Side-chain substitutions in a minibinder against mitogen-activated protein kinase kinase kinase 5-like

The target, an amniote mitogen-activated protein kinase kinase kinase 5-like protein or one domain of it, has the sequence: MKIETNRLLEELVQKEKELQALLCQAIEEKDQEIKHLKLKSQPIDIPGLPACHLNSPGANTEDSELTEWLRENGADEDTISRFLAEDYSLADVLYYVTRDDLKCLRLRGGMLCTLWKAITDFRDKQT

The 89-residue starting binder is: SEEYTLNKIIEAAKVVIKQANHLLSLMPDKNSKEYKELKSIRKDAEQVLKEAKELKKMHPNIPAEEVLALLRKMAKVQRRGKFLARKLQ

Backbone model:
């Protein structure tokens, strides 16, 4: 029944928002600590970034498709690494991701706005 | 605190498992990609639940980095569930 499915979705979304807030807060605290250490020459590494290379680039087709799309839309390697670390697929990004999901990636500069525009442009063309 | 975060992870994992079991019982095609993905989400949530309980036993010396890693893992599981539920609508 669609009504029961909608109630299940609402509960999942509520619990997801709680954990995303905790995660975003934890990441923000680490970013502020790095700024206070004055180590601007250090790249910001996402925990698990080395684990992103457990698979050969050719062994994960969805990662390759997402990477190409991101590059076509101006993403740098740090941005691409952040998407891959969160296990996003291209379909997730194009059809299902929200702007709030992207905020949790802590993207640099105007990258959030650029990529969100590319996503909404894609979704608008699907009429 | 780490214990508070683990309690929230446990709570979220239990919700995902409960909802996955319910949705799986309503889905007629057991060979669909959606059915298989939902089973995978449930399995991952069950693993996160188990890991969170193990970390909680380490109180008062719960390692913060492992809690953060588990929080990231649970957040990914929830996001997969959210996206799948939207697809099923």

The site combines a long target helix, bearing L8, L19, L22 and L23 among charged residues, with an acidic and aromatic patch that includes E86, D87, D92, Y96 and D101. Binder helix 1 lies along the long helix, while helix 3 reaches both regions. All structures and outcomes here are computed, and none is measured. Each candidate is compared with the parent sequence, the best design up to that point.

1. R72->N + F83->Y alters helix 3, where R72 forms a salt bridge with target E86 and F83 rests against target Y88, D92, Y96 and V97. The predicted effect on affinity is detrimental. No reliable pose emerges; losing the salt bridge may matter, but the substitutions cannot be separated.

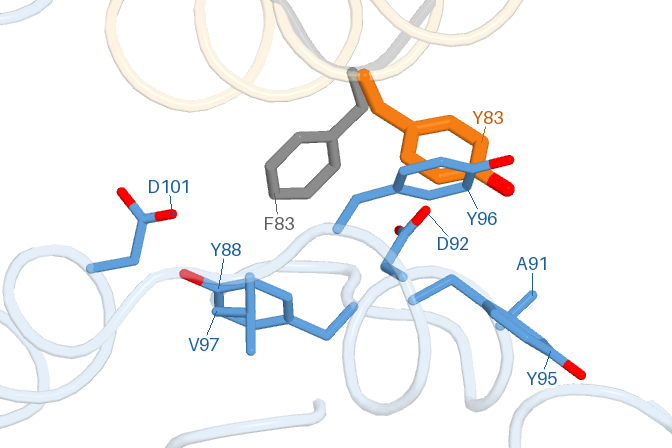
F83->Y overlaid on the parent pose near target Y88 and Y96, with the old side chain gray, the new one orange and target residues blue. The close-ups each come from a single predicted structure, whose polar contacts are dashed; the discussion ignores those that don't recur across predictions.

2. R72->T + R79->Q replaces two arginines that both pair with target E86. Computed against the parent sequence, the outcome is negative for binding. The binder cannot be placed with confidence, plausibly because the acidic patch needs positive partners.

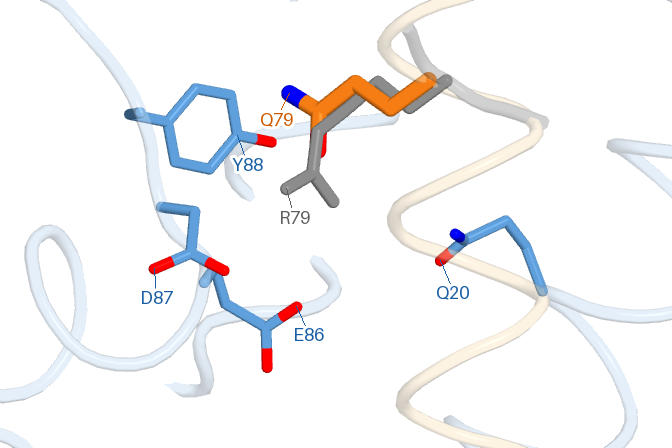
R79->Q overlaid on the parent pose near target E86, D87 and Y88.

3. L71->A shortens a helix 3 residue touching target L19, L22 and L23. The predicted call is no difference. Alanine keeps only target L23, suggesting that the other contacts are dispensable. The parent sequence stays.

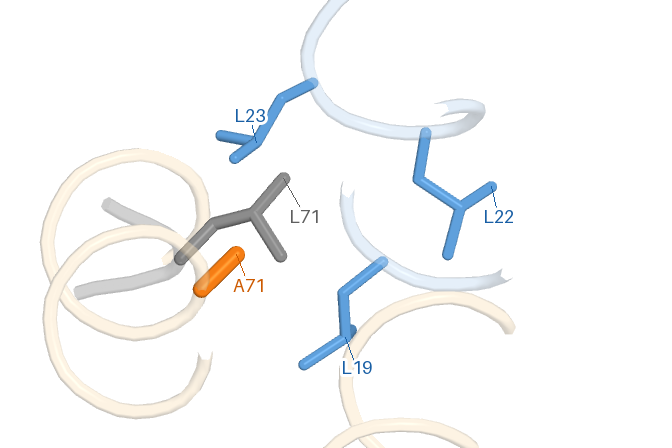
L71->A beside target L19, L22 and L23.

4. Q19->R + K76->R involves both interface helices. Q19 touches target L8 and hydrogen-bonds to target E11, while K76 engages target A85, E86 and D87. The expected effect on affinity is detrimental. Without a dependable pose, contacts cannot explain why.

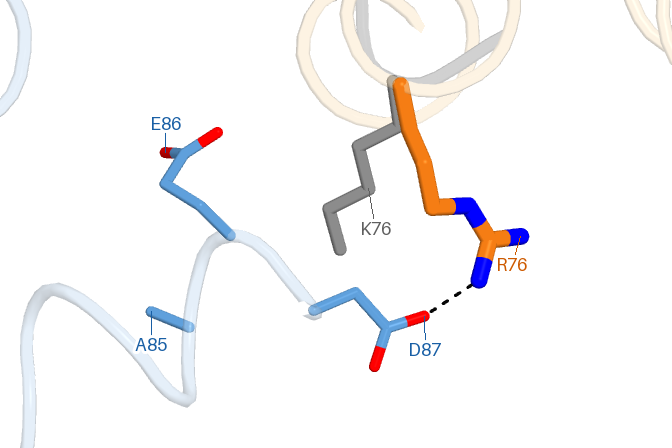
K76->R beside target A85, E86 and D87.

5. A75->L enlarges a helix 3 residue that only grazes target L19, Q20 and L23. The computed outcome is strongly positive for binding, and this candidate becomes the parent sequence. Leucine settles against all three, probably filling a gap with nonpolar surface. The pose shifts: binder K8 gains a salt bridge to target E18 and binder V15 reaches target L12, although binder Q19 and K76 lose their earlier hydrogen bonds.

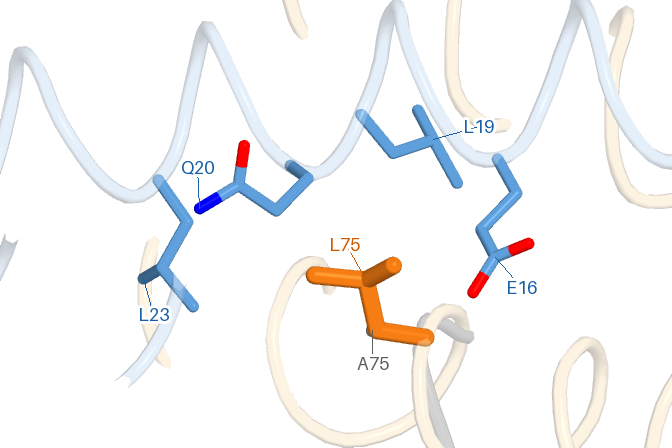
A75->L near target L19, Q20 and L23, with the old binder overlaid on the new pose.

6. Q19->F + L71->A changes a glutamine now touching target L12 and the leucine against target L19, L22 and L23. The predicted call is better, and both substitutions are carried forward. F19 spans target L8, L9 and L12, and binder V16 also gains target L12. Since L71->A alone is neutral in the earlier background, the ring covering these leucines is the likelier source of the gain.

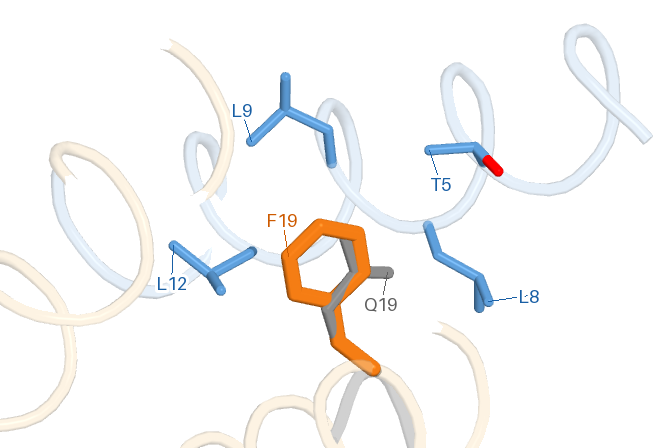
Q19->F beside target T5, L8, L9 and L12.

7. K76->R + R79->Q acts at the acidic patch, where K76 now pairs with target D92, and R79 with target E16 and D101. The modelled effect on affinity is strongly detrimental. R76 preserves its salt bridge, whereas Q79 has only a hydrogen bond to target D101. Lost charge at 79 is the likelier cause, though it is not isolated.

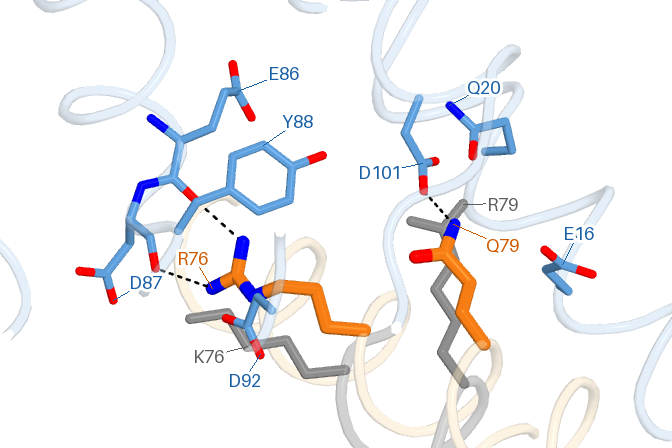
K76->R + R79->Q near target E16, D92 and D101.

8. E54->K reverses a charge on helix 2, at a position with no lasting target contact. The computed outcome is flat for binding, and the substitution is not kept. Lysine also finds no partner, presumably being too distant.

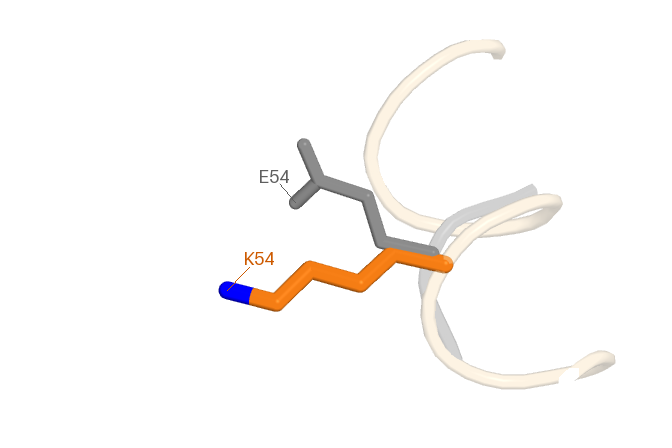
E54->K, with no target residue near enough to draw.

9. K8->Y + F83->W replaces a helix 1 lysine that pairs with target E18 and touches target L22, and a ring lying against target Y96. The predicted call is worse. Y8 meets target K15, E18, L19 and L22, and W83 keeps target Y96. However, salt bridges from binder positions 8, 11 and 65 disappear, which may outweigh the added packing.

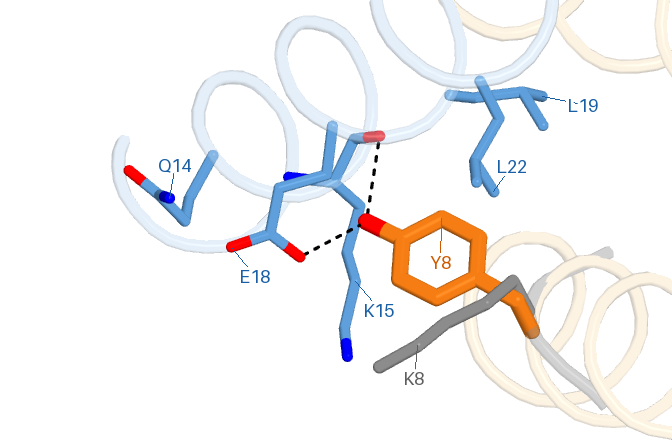
K8->Y beside target K15, E18, L19 and L22.

10. A71->G + Q78->H alters helix 3, where A71 touches target L23, and Q78 meets target E16 and hydrogen-bonds to the backbone of target K15. The expected effect on affinity is detrimental. Glycine scarcely reaches the target, and histidine bonds to the backbone of target L12 instead. Either change could contribute, as could glycine's low helix propensity.

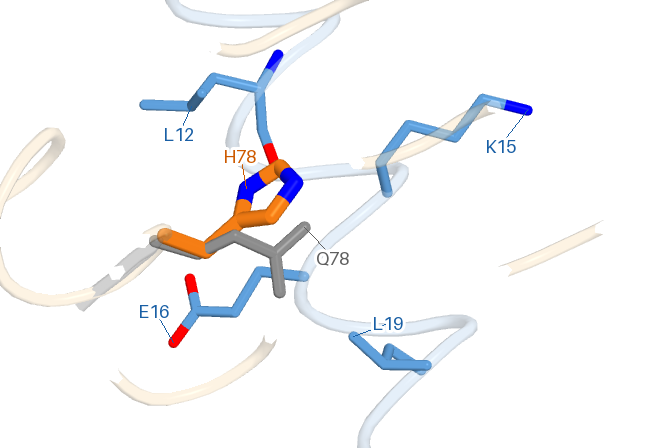
Q78->H beside target L12, K15 and E16.

11. R72->Q + R79->N replaces the arginine paired with target E86 and D87 and the one paired with target E16 and D101. The computed outcome is strongly negative for binding. Q72 retains only target L23, and N79 makes marginal contact. Short, neutral amides apparently cannot supply the reach and charge these carboxylates favor.

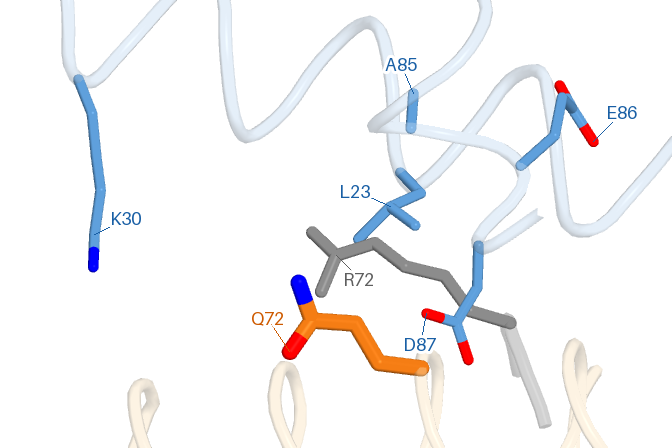
R72->Q near target L23, E86 and D87.

12. V15->K + F19->T alters helix 1, where V15 lies against target E11, L12 and K15, and F19 covers target L8, L9 and L12. The predicted call is much worse. No trustworthy pose results, consistent with polar side chains being poorly suited to a leucine-rich surface.

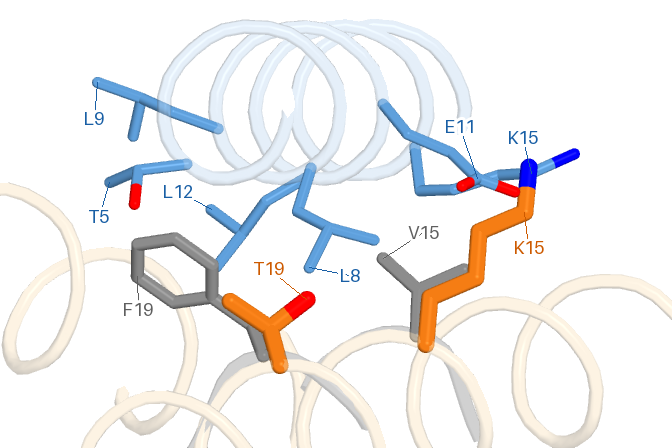
V15->K + F19->T overlaid on the parent pose near target L8, L9 and L12.

13. L26->Q changes a helix 1 residue touching target M1. No effect on affinity is expected, and the parent sequence stays. Glutamine makes the same contact, so this peripheral position seems tolerant of polarity.

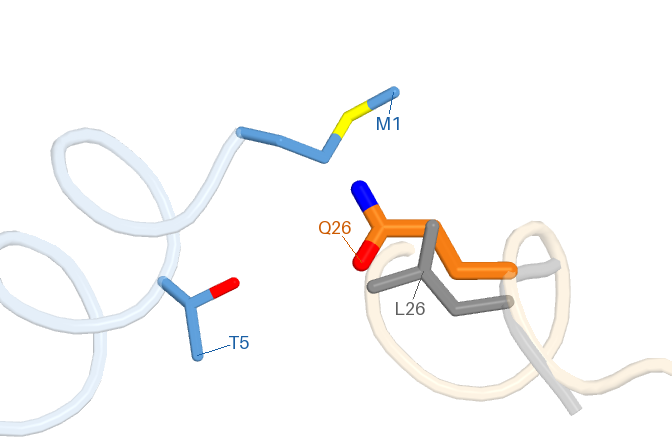
L26->Q beside target M1 and T5.

14. E65->D + R79->L changes a helix 3 glutamate that pairs with target K30 and touches target P47, plus the arginine bridging target E16 and D101. The computed outcome is strongly negative for binding. The shorter D65 loses steady contact, and L79 keeps only target Y96. Lost salt bridges at either or both positions probably account for this.

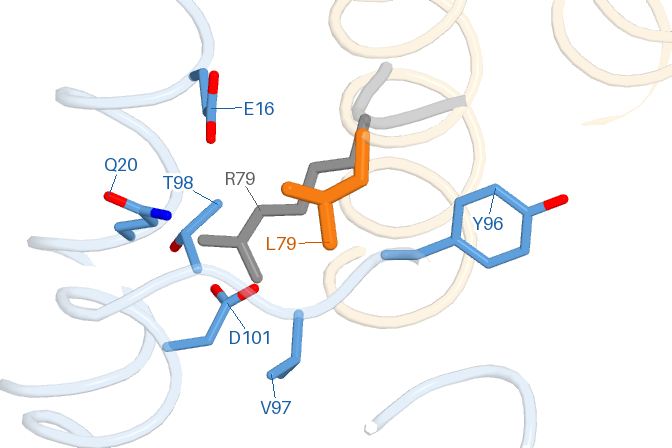
R79->L near target E16, Y96 and D101.

15. E11->R + Q89->N replaces a helix 1 glutamate, paired with target K15 but close to target E18, and the terminal glutamine, hydrogen-bonded to target N6. The predicted call is much worse. The pose is uncertain, so repulsion from target K15 and asparagine's shorter reach remain conjectures.

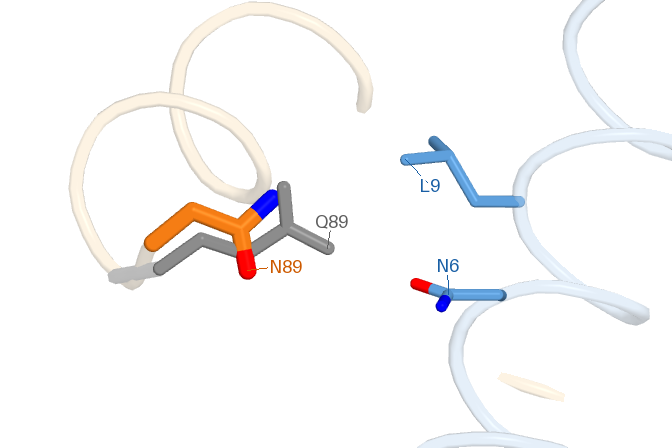
Q89->N overlaid on the parent pose near target N6 and L9.

16. A71->F places a ring where alanine touches target L23. The modelled effect on affinity is strongly detrimental. F71 reaches target L19, L22 and L23, but binder V16, L68 and R72 lose contacts with target L12, A26 and D87, respectively. Leucine is tolerated here in earlier designs, so the larger, rigid ring may disturb the surrounding fit.

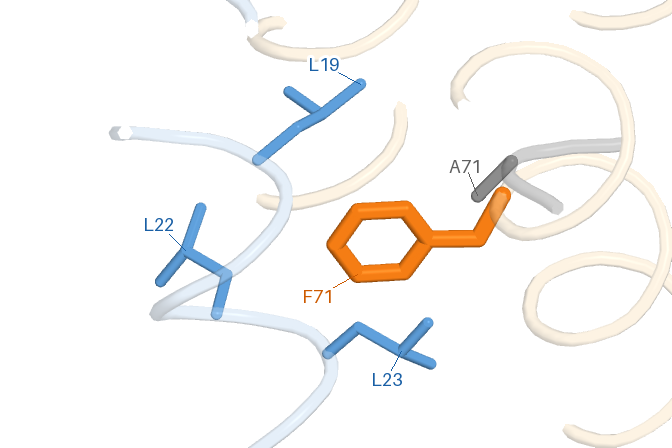
A71->F beside target L19, L22 and L23.

17. F19->L replaces the ring covering target L8, L9 and L12. The computed outcome is flat for binding, and F19 stays. Leucine keeps only target L8, while binder K82 gains target L12 and binder Q89 gains target T5. Hydrophobic character may matter more here than aromaticity.

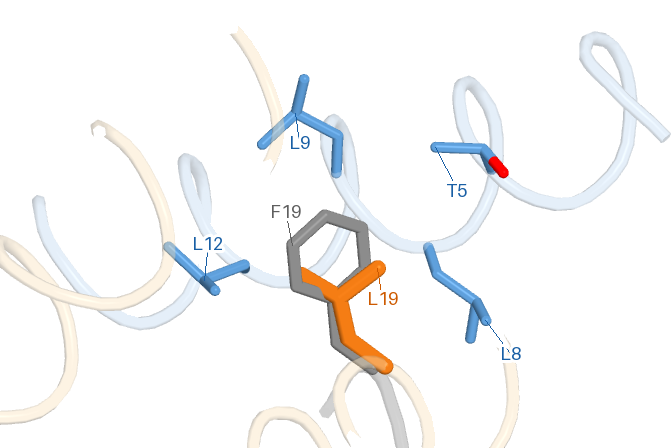
F19->L beside target L8, L9 and L12.

18. A12->P changes a helix 1 residue that just brushes target K15 and L19. The predicted call is no difference, and alanine stays. Proline touches target K15, and contacts elsewhere are both gained and lost. These do not clearly explain why a usual helix breaker is tolerated.

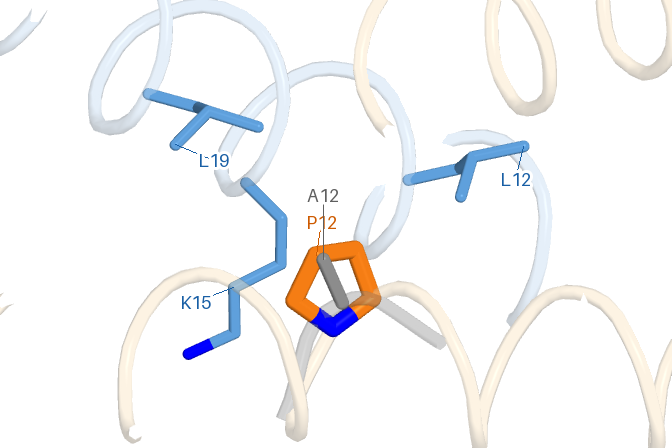
A12->P beside target L12, K15 and L19.

19. Y4->W + V15->L enlarges two helix 1 residues, the first touching target L22 and the second target E11, L12 and K15. The expected effect on affinity is detrimental. Both keep their partners, but binder V16 and L26 lose contacts, and binder K18 loses its salt bridge to target E11. Added bulk may unsettle the helix's seating.

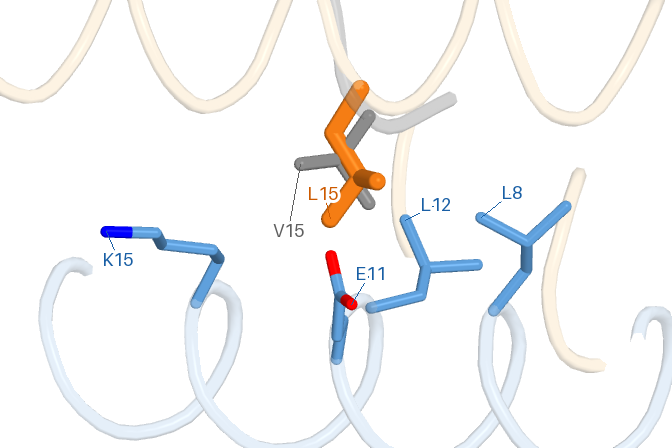
V15->L beside target E11, L12 and K15.

The best design carries Q19->F + L71->A + A75->L and is predicted to bind far better than the start, with a confidently modelled interface: SEEYTLNKIIEAAKVVIKFANHLLSLMPDKNSKEYKELKSIRKDAEQVLKEAKELKKMHPNIPAEEVLALARKMLKVQRRGKFLARKLQ

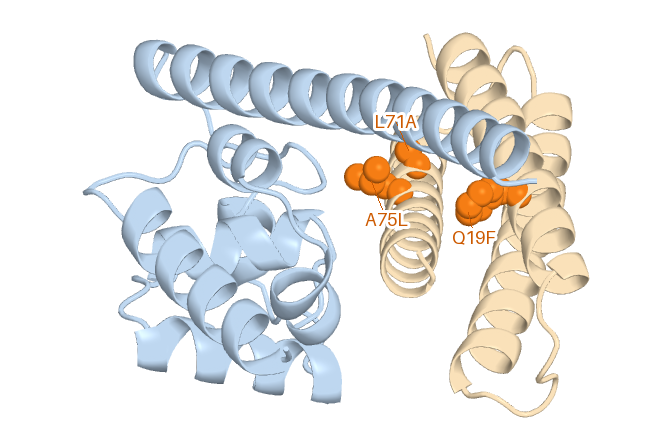
The final complex, with the target pale blue, the binder pale orange and the substituted side chains as orange spheres.

The predictions favor a binder that covers the target's leucine-rich helix with well-fitted nonpolar side chains. The clearest case is leucine at binder position 75, against target Q20 and L23. Phenylalanine or leucine suits position 19, valine is worth retaining at 15, and alanine suffices at 71.

They also favor complementary charges: binder R72, K76 and R79 facing target E86, D87, D92, E16 and D101, and binder K8, E11 and E65 facing target E18, K15 and K30, respectively. This evidence comes from paired substitutions, so individual contributions remain uncertain. The predictions argue against neutralizing the arginines, making positions 15 and 19 polar together, and adding bulk that costs neighboring contacts, above all phenylalanine at 71.